The target is a bacterial carrier domain-containing protein.

Target sequence: MDKAEIVSAVKEQVIVIAKQLGMDASGLNADDIIPATGLLDSAGLMQLIAWYEDFYEIPLSQEEINIDNLGTLDAMACFVLKRKGL

Starting nanobody sequence: QLQLVESGGGLVQPGGSLRLSCEASGFIFSSVYMAWYRQAPGKQRELVAFISKKGRTGYADSVKGRFTISRDNAKNTVYLQMNSLRPEDTAIYYCAKTENPSDLYNPDYWGKGTPVTVSS

Computed backbone of the complex, before any changes:
Amino acid sequence: MDKAEIVSAVKEQVIVIAKQLGMDASGLNADDIIPATGLLDSAGLMQLIAWYEDFYEIPLSQEEINIDNLGTLDAMACFVLKRKGL
Amino acid sequence: QLQLVESGGGLVQPGGSLRLSCEASGFIFSSVYMAWYRQAPGKQRELVAFISKKGRTGYADSVKGRFTISRDNAKNTVYLQMNSLRPEDTAIYYCAKTENPSDLYNPDYWGKGTPVTVSS
Repeated sequence: MDKAEIVSAVKEQVIVIAKQLGMDASGLNADDIIPATGLLDSAGLMQLIAWYEDFYEIPLSQEEINIDNLGTLDAMACFVLKRKGL
Repeated sequence: QLQLVESGGGLVQPGGSLRLSCEASGFIFSSVYMAWYRQAPGKQRELVAFISKKGRTGYADSVKGRFTISRDNAKNTVYLQMNSLRPEDTAIYYCAKTENPSDLYNPDYWGKGTPVTVSS
């Protein structure tokens, strides 16, 4: 797996979750700060994190759940690659 | 045989607390996401809280800070501790399960519900 594949997969999940909330995330850019977009509410953001942990098999500590690590599609892609030593 | 049995609902005054329980059987409890939903009269069923198989939790904005979801895998049970209850929390509360975290609004199975009334 490479960065582009991860960005695409995470964006697709943001789109699915946002649609359940009546929002359209198809225009989300890889460097947009996801919590700042208003596309997801608090439950939706944690739903994304839960999916991300499970799908990539990377358990997250509470300290690792922050905007620097996970706040953009790019950041989430870089974080999982780093955790898997890729 | 798959079952989800909710309990702990009742009548409570504003500001009060209740603890809902949902006992599960017929599936591997530790391998699924569990969630609580509620449906008030005349409204659509809405997500209240979820807990992942690894213990990650999420809450609707309307209950965040007041409600706590937890699970006890040894007892095949998920709980909803509801504090600082308000009249707008009045609803039938449903327990549900899903294997797919992206489908929390469309769970695989849910129970019969337990009514909660918050009234003075």

All structures and binding effects described here come from computation rather than measurement.

## Mutant 1: P101→Y

The nanobody mutation P101→Y, in CDR3, makes predicted binding far weaker. The proline rests against target W51 while its backbone hydrogen-bonds to target Q47. With tyrosine, the binder cannot be placed reliably, perhaps because the large ring fits poorly here. The starting sequence remains the working design.

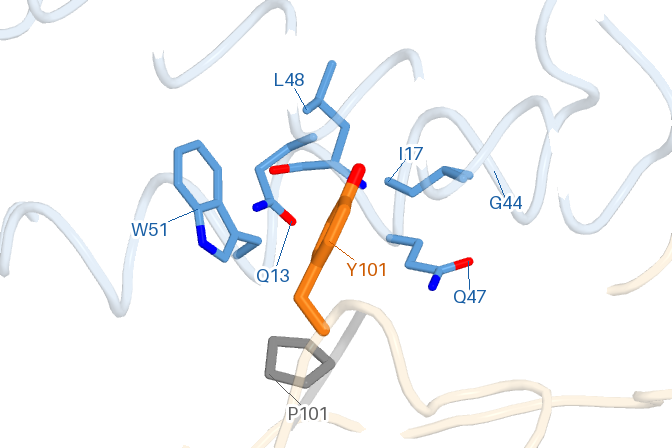
P101→Y overlaid on the earlier pose, with the old side chain in gray, the new one in orange, and target residues including Q47 and W51 in blue. Dashes in these pictures mark polar contacts in a single prediction; the text follows the consensus of the predictions, so the two can differ.

## Mutant 2: R56→E and Y105→F

Pairing R56→E in CDR2 with Y105→F in CDR3 ranks far worse. Binder R56 forms a salt bridge with target E53, and binder Y105 lies against target Q20 and L21. Glutamate could turn that attraction into repulsion, but the mutant has no dependable pose, and the two effects cannot be separated.

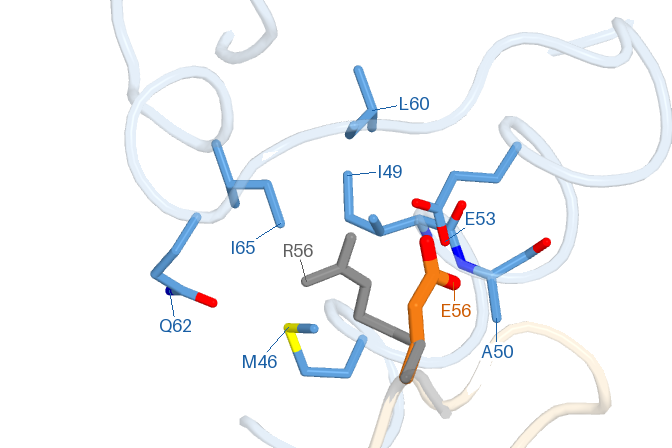
R56→E overlaid on the earlier pose, near target M46, A50, E53 and Q62.

## Mutant 3: K54→R

With K54→R in CDR2, predicted affinity rises. Lysine only grazes target E53 and D54, whereas arginine forms a salt bridge with D54 and lies against target E53 and P59. Both are positive, so the gain probably comes from arginine's longer reach and broad, flat tip. This mutant becomes the working design.

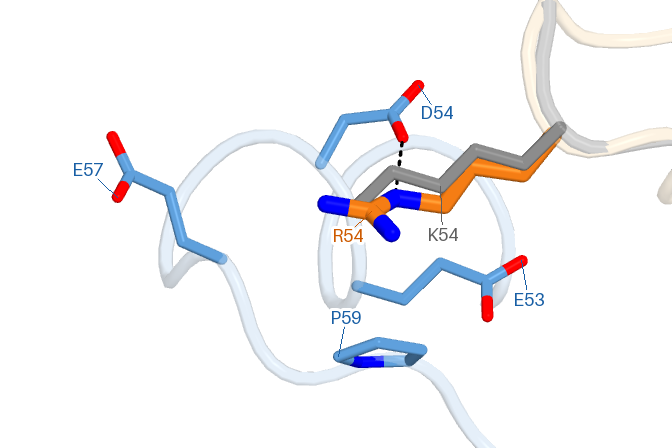
K54→R beside target E53, D54 and P59.

## Mutant 4: P101→Y with R54 present

On the new working design, P101→Y ranks worse. Tyrosine keeps the contacts with target Q47 and W51 and adds a hydrogen bond to target D54, which also gains a salt bridge from binder K53. However, binder Y33 loses its hydrogen bonds to target A50 and D54, and binder S102 loses its bond to target Q13. Accommodating the ring seems to cost more than it returns.

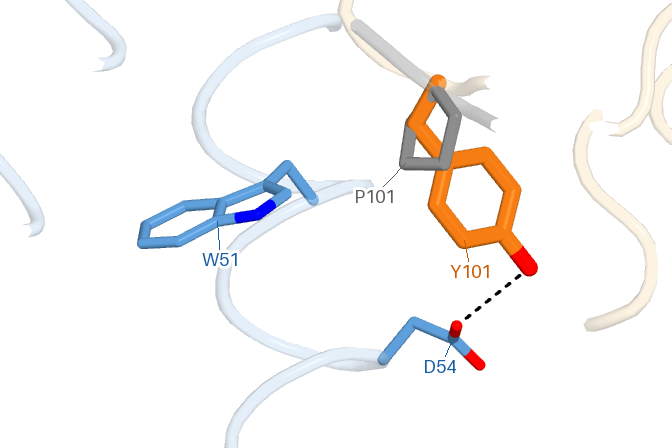
P101→Y beside target W51 and D54.

## Mutant 5: P101→T

P101→T leaves predicted binding about the same. Threonine preserves the backbone hydrogen bond to target Q47 and leans on that residue instead of target W51. A compact, branched side chain appears to be an adequate substitute, though the working design keeps proline.

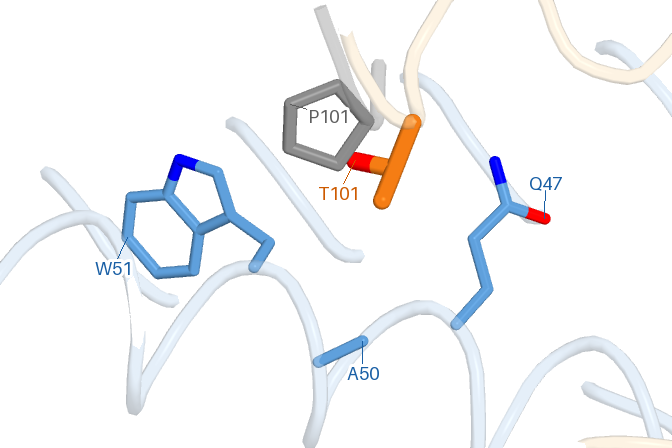
P101→T beside target Q47, A50 and W51.

## Mutant 6: S52→R

The CDR2 mutant S52→R is expected to be a far weaker binder. Serine makes only glancing contact with target A50, and arginine leaves the complex without a reliable arrangement. There may be too little room for a long, charged side chain this close to the target helix.

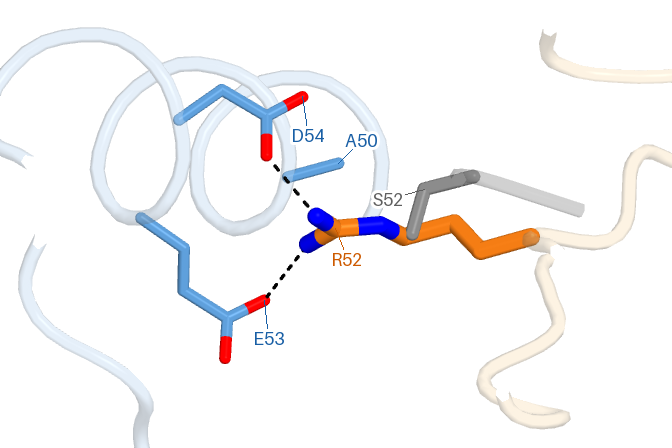
S52→R near target A50, E53 and D54.

## Mutant 7: Y33→L and R56→I

Together, Y33→L in CDR1 and R56→I in CDR2 make predicted binding far stronger. Binder Y33 hydrogen-bonds to target A50 and D54, while leucine has no lasting target contact. At binder position 56, a salt bridge to target E53 and a hydrogen bond to the target's L60 backbone give way to isoleucine nestled against target I49, A50 and E53.

Elsewhere, the salt bridge to target D54 passes from binder R54 to K53, binder P101 gains contact with target A50, and binder D61 loses its bond to target S42. A better nonpolar fit may outweigh the lost polar bonds, which must compete with water, but neither mutation can be credited alone. Both enter the working design.

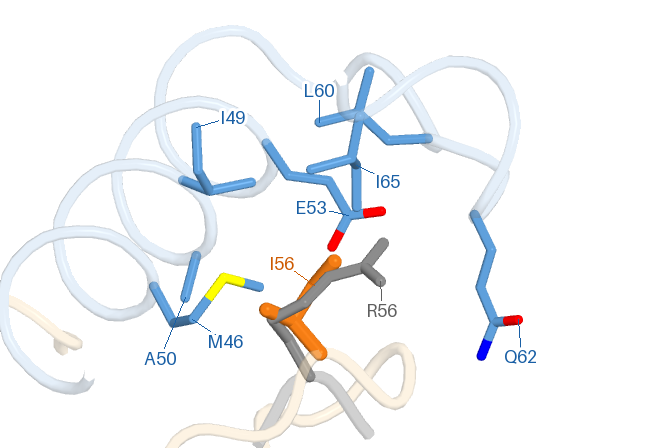
R56→I among target M46, I49, A50 and E53.

## Mutant 8: P101→R

Predicted affinity falls sharply with P101→R. Proline now sits against both target A50 and W51, a largely nonpolar surface that probably suits its small ring better than a long, charged chain. The mutant gives no trustworthy pose from which to read new contacts.

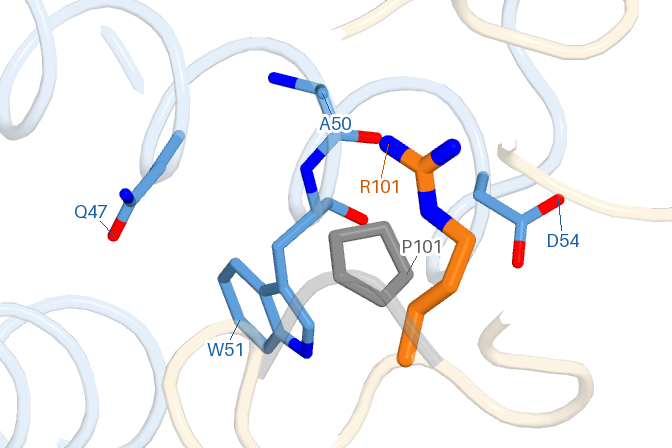
P101→R near target Q47, A50, W51 and D54.

## Mutant 9: P101→G

P101→G ranks far worse. Glycine loses the contacts with target A50 and W51 and only brushes target Q47, whose backbone-mediated hydrogen bond now involves binder S102. Being small is evidently not enough: removing the side chain probably leaves a gap and loosens a loop that proline restrains.

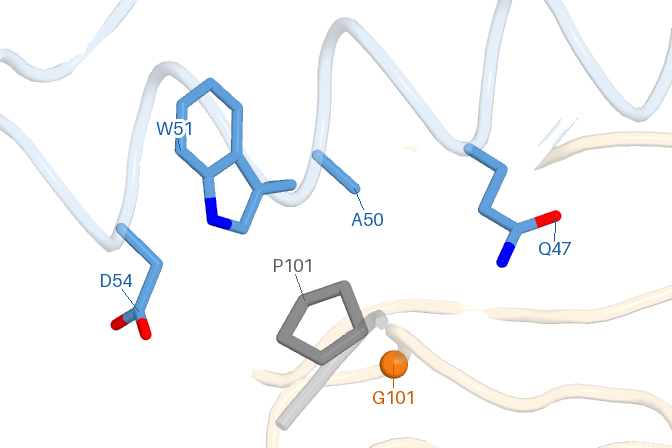
P101→G near target Q47, A50 and W51.

## Mutant 10: T57→W and S102→N

Predicted binding is weaker with T57→W in CDR2 plus S102→N in CDR3. Tryptophan, like threonine, hardly reaches target M46. Asparagine keeps the hydrogen bond to target Q13 and adds contact with target W51, while binder D61 regains its bond to target S42. These contacts do not explain the decline.

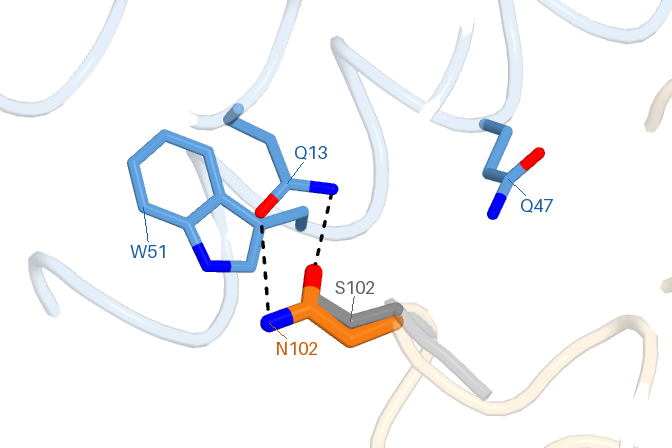
S102→N beside target Q13, Q47 and W51.

## Mutant 11: S52→K and P101→Y

Combining S52→K with P101→Y is expected to give a much weaker binder. Both replace compact residues near target A50 with larger ones, and no convincing complex emerges. Crowding would fit the earlier results at both positions, although each mutation's share is unknown.

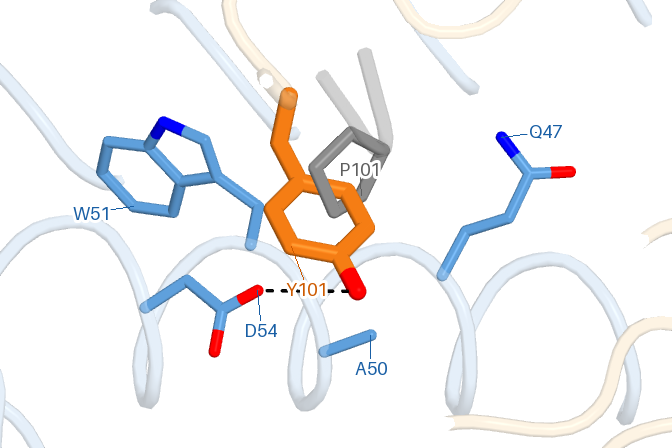
P101→Y near target Q47, A50, W51 and D54.

## Mutant 12: K53→T and P101→N

The mutant carrying K53→T in CDR2 and P101→N ranks far worse. Threonine lacks the charge for lysine's salt bridge to target D54, and asparagine puts a polar amide where proline meets target A50 and W51. Either could matter, but the mutant's placement is too uncertain to tell.

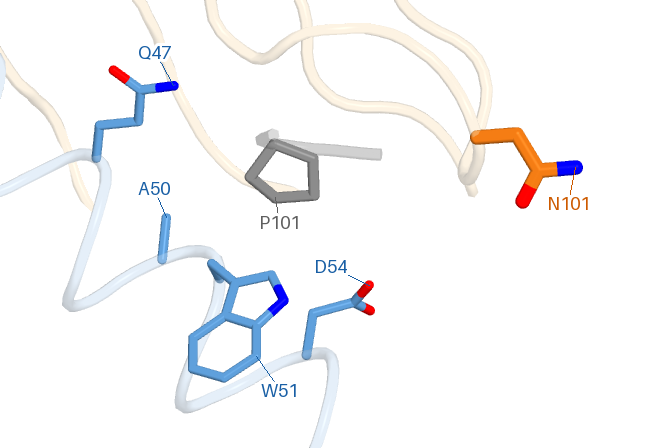
P101→N overlaid on the earlier pose, near target Q47, A50 and W51.

## Mutant 13: T57→V and Y105→W

With T57→V and Y105→W, predicted affinity falls steeply. Yet valine skims target M46 as threonine does, tryptophan keeps tyrosine's contact with target Q20, and the backbone of binder S102 gains a hydrogen bond to target Q47. Nothing in these contacts accounts for so large a loss.

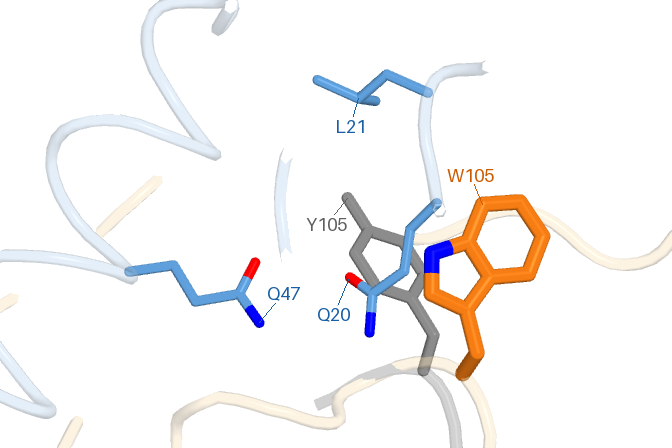
Y105→W beside target Q20, L21 and Q47.

## Mutant 14: R54→Y

R54→Y weakens predicted binding. Tyrosine covers target E53 and P59 as arginine does, and binder I56 gains contact with target M46. Even without its earlier salt bridge, arginine may help through longer-range attraction to the target's acidic E53 and D54, which a neutral ring would forfeit.

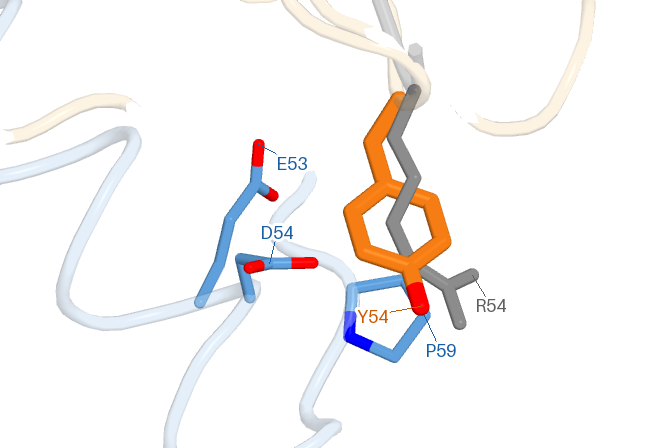
R54→Y beside target E53, D54 and P59.

## Mutant 15: K53→Y

On its own, K53→Y ranks far worse. It removes the salt bridge to target D54, and the binder no longer finds a well-defined position. This suggests that the lysine's charge matters, although the added aromatic bulk could also contribute.

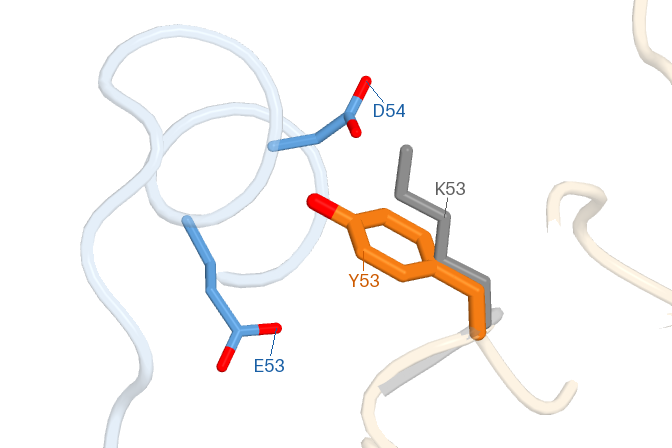
K53→Y overlaid on the earlier pose, near target E53 and D54.

## Mutant 16: T57→Q

Predicted affinity is essentially unchanged by T57→Q. Both side chains make only marginal contact with target M46, so this position seems to contribute little directly. The working design retains threonine.

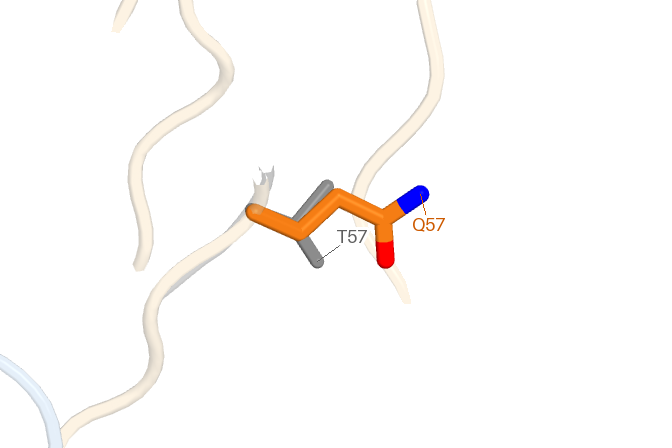
T57→Q, with no target residue close enough to be drawn.

## Mutant 17: S102→Y

S102→Y makes predicted binding much weaker. Serine hydrogen-bonds to target Q13, while the tyrosine mutant has no credible pose. Tyrosine also carries a hydroxyl, but at the end of a large ring, probably too far out to serve the same role.

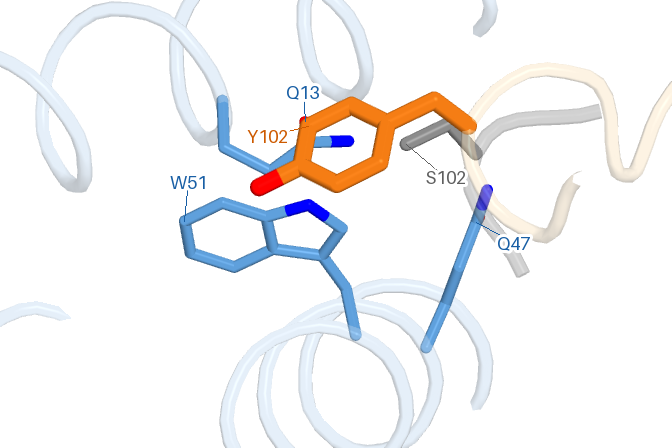
S102→Y overlaid on the earlier pose, near target Q13, Q47 and W51.

## Mutant 18: F50→Y and K53→I

The CDR2 pair F50→Y and K53→I ranks far worse. The first adds a hydroxyl to a ring resting against target M46 and Q47, and the second removes the salt bridge to target D54. The new contacts cannot be modelled reliably. Losing the charge fits the other results at binder position 53, so the hydroxyl's effect remains unknown.

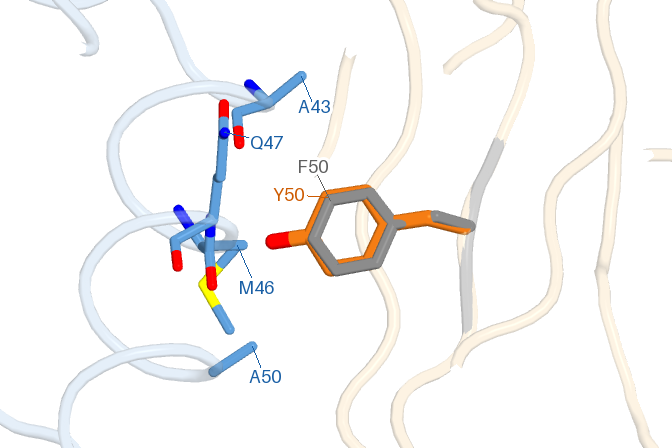
F50→Y overlaid on the earlier pose, near target A43, M46, Q47 and A50.

## What the predictions favor

The best design overall is mutant 7, which carries Y33→L, K54→R and R56→I. It ranks far better than the start, and its interface is predicted with moderate confidence.

Final sequence: QLQLVESGGGLVQPGGSLRLSCEASGFIFSSVLMAWYRQAPGKQRELVAFISKRGITGYADSVKGRFTISRDNAKNTVYLQMNSLRPEDTAIYYCAKTENPSDLYNPDYWGKGTPVTVSS

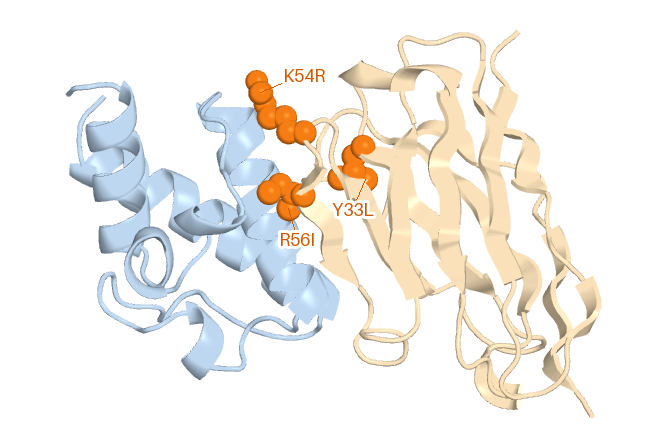
The final complex, with the target in pale blue, the binder in pale orange and the side chains that differ from the start as orange spheres.

In CDR2, the predictions favor nonpolar contact alongside positive charge. Binder F50 covers target M46 and Q47, and binder I56 meets target I49, A50 and E53, though its benefit is seen only together with binder L33. Beside the target's acidic E53 and D54, the binder does best with lysine at 53 and arginine at 54.

In CDR3, they favor a compact side chain at 101, with proline fitting target A50 and W51 and its backbone bonding to target Q47. Threonine is comparable in the one setting tested. A small polar residue, S102, reaches target Q13, while binder L104 and Y105 rest against target Q47 and Q20. The framework's K64 adds a hydrogen bond to target S42, though it and L104 are never varied.

The changes to avoid in the binder are bulky residues at 52, 101 or 102, glycine at 101, and loss of positive charge at 53 or 54.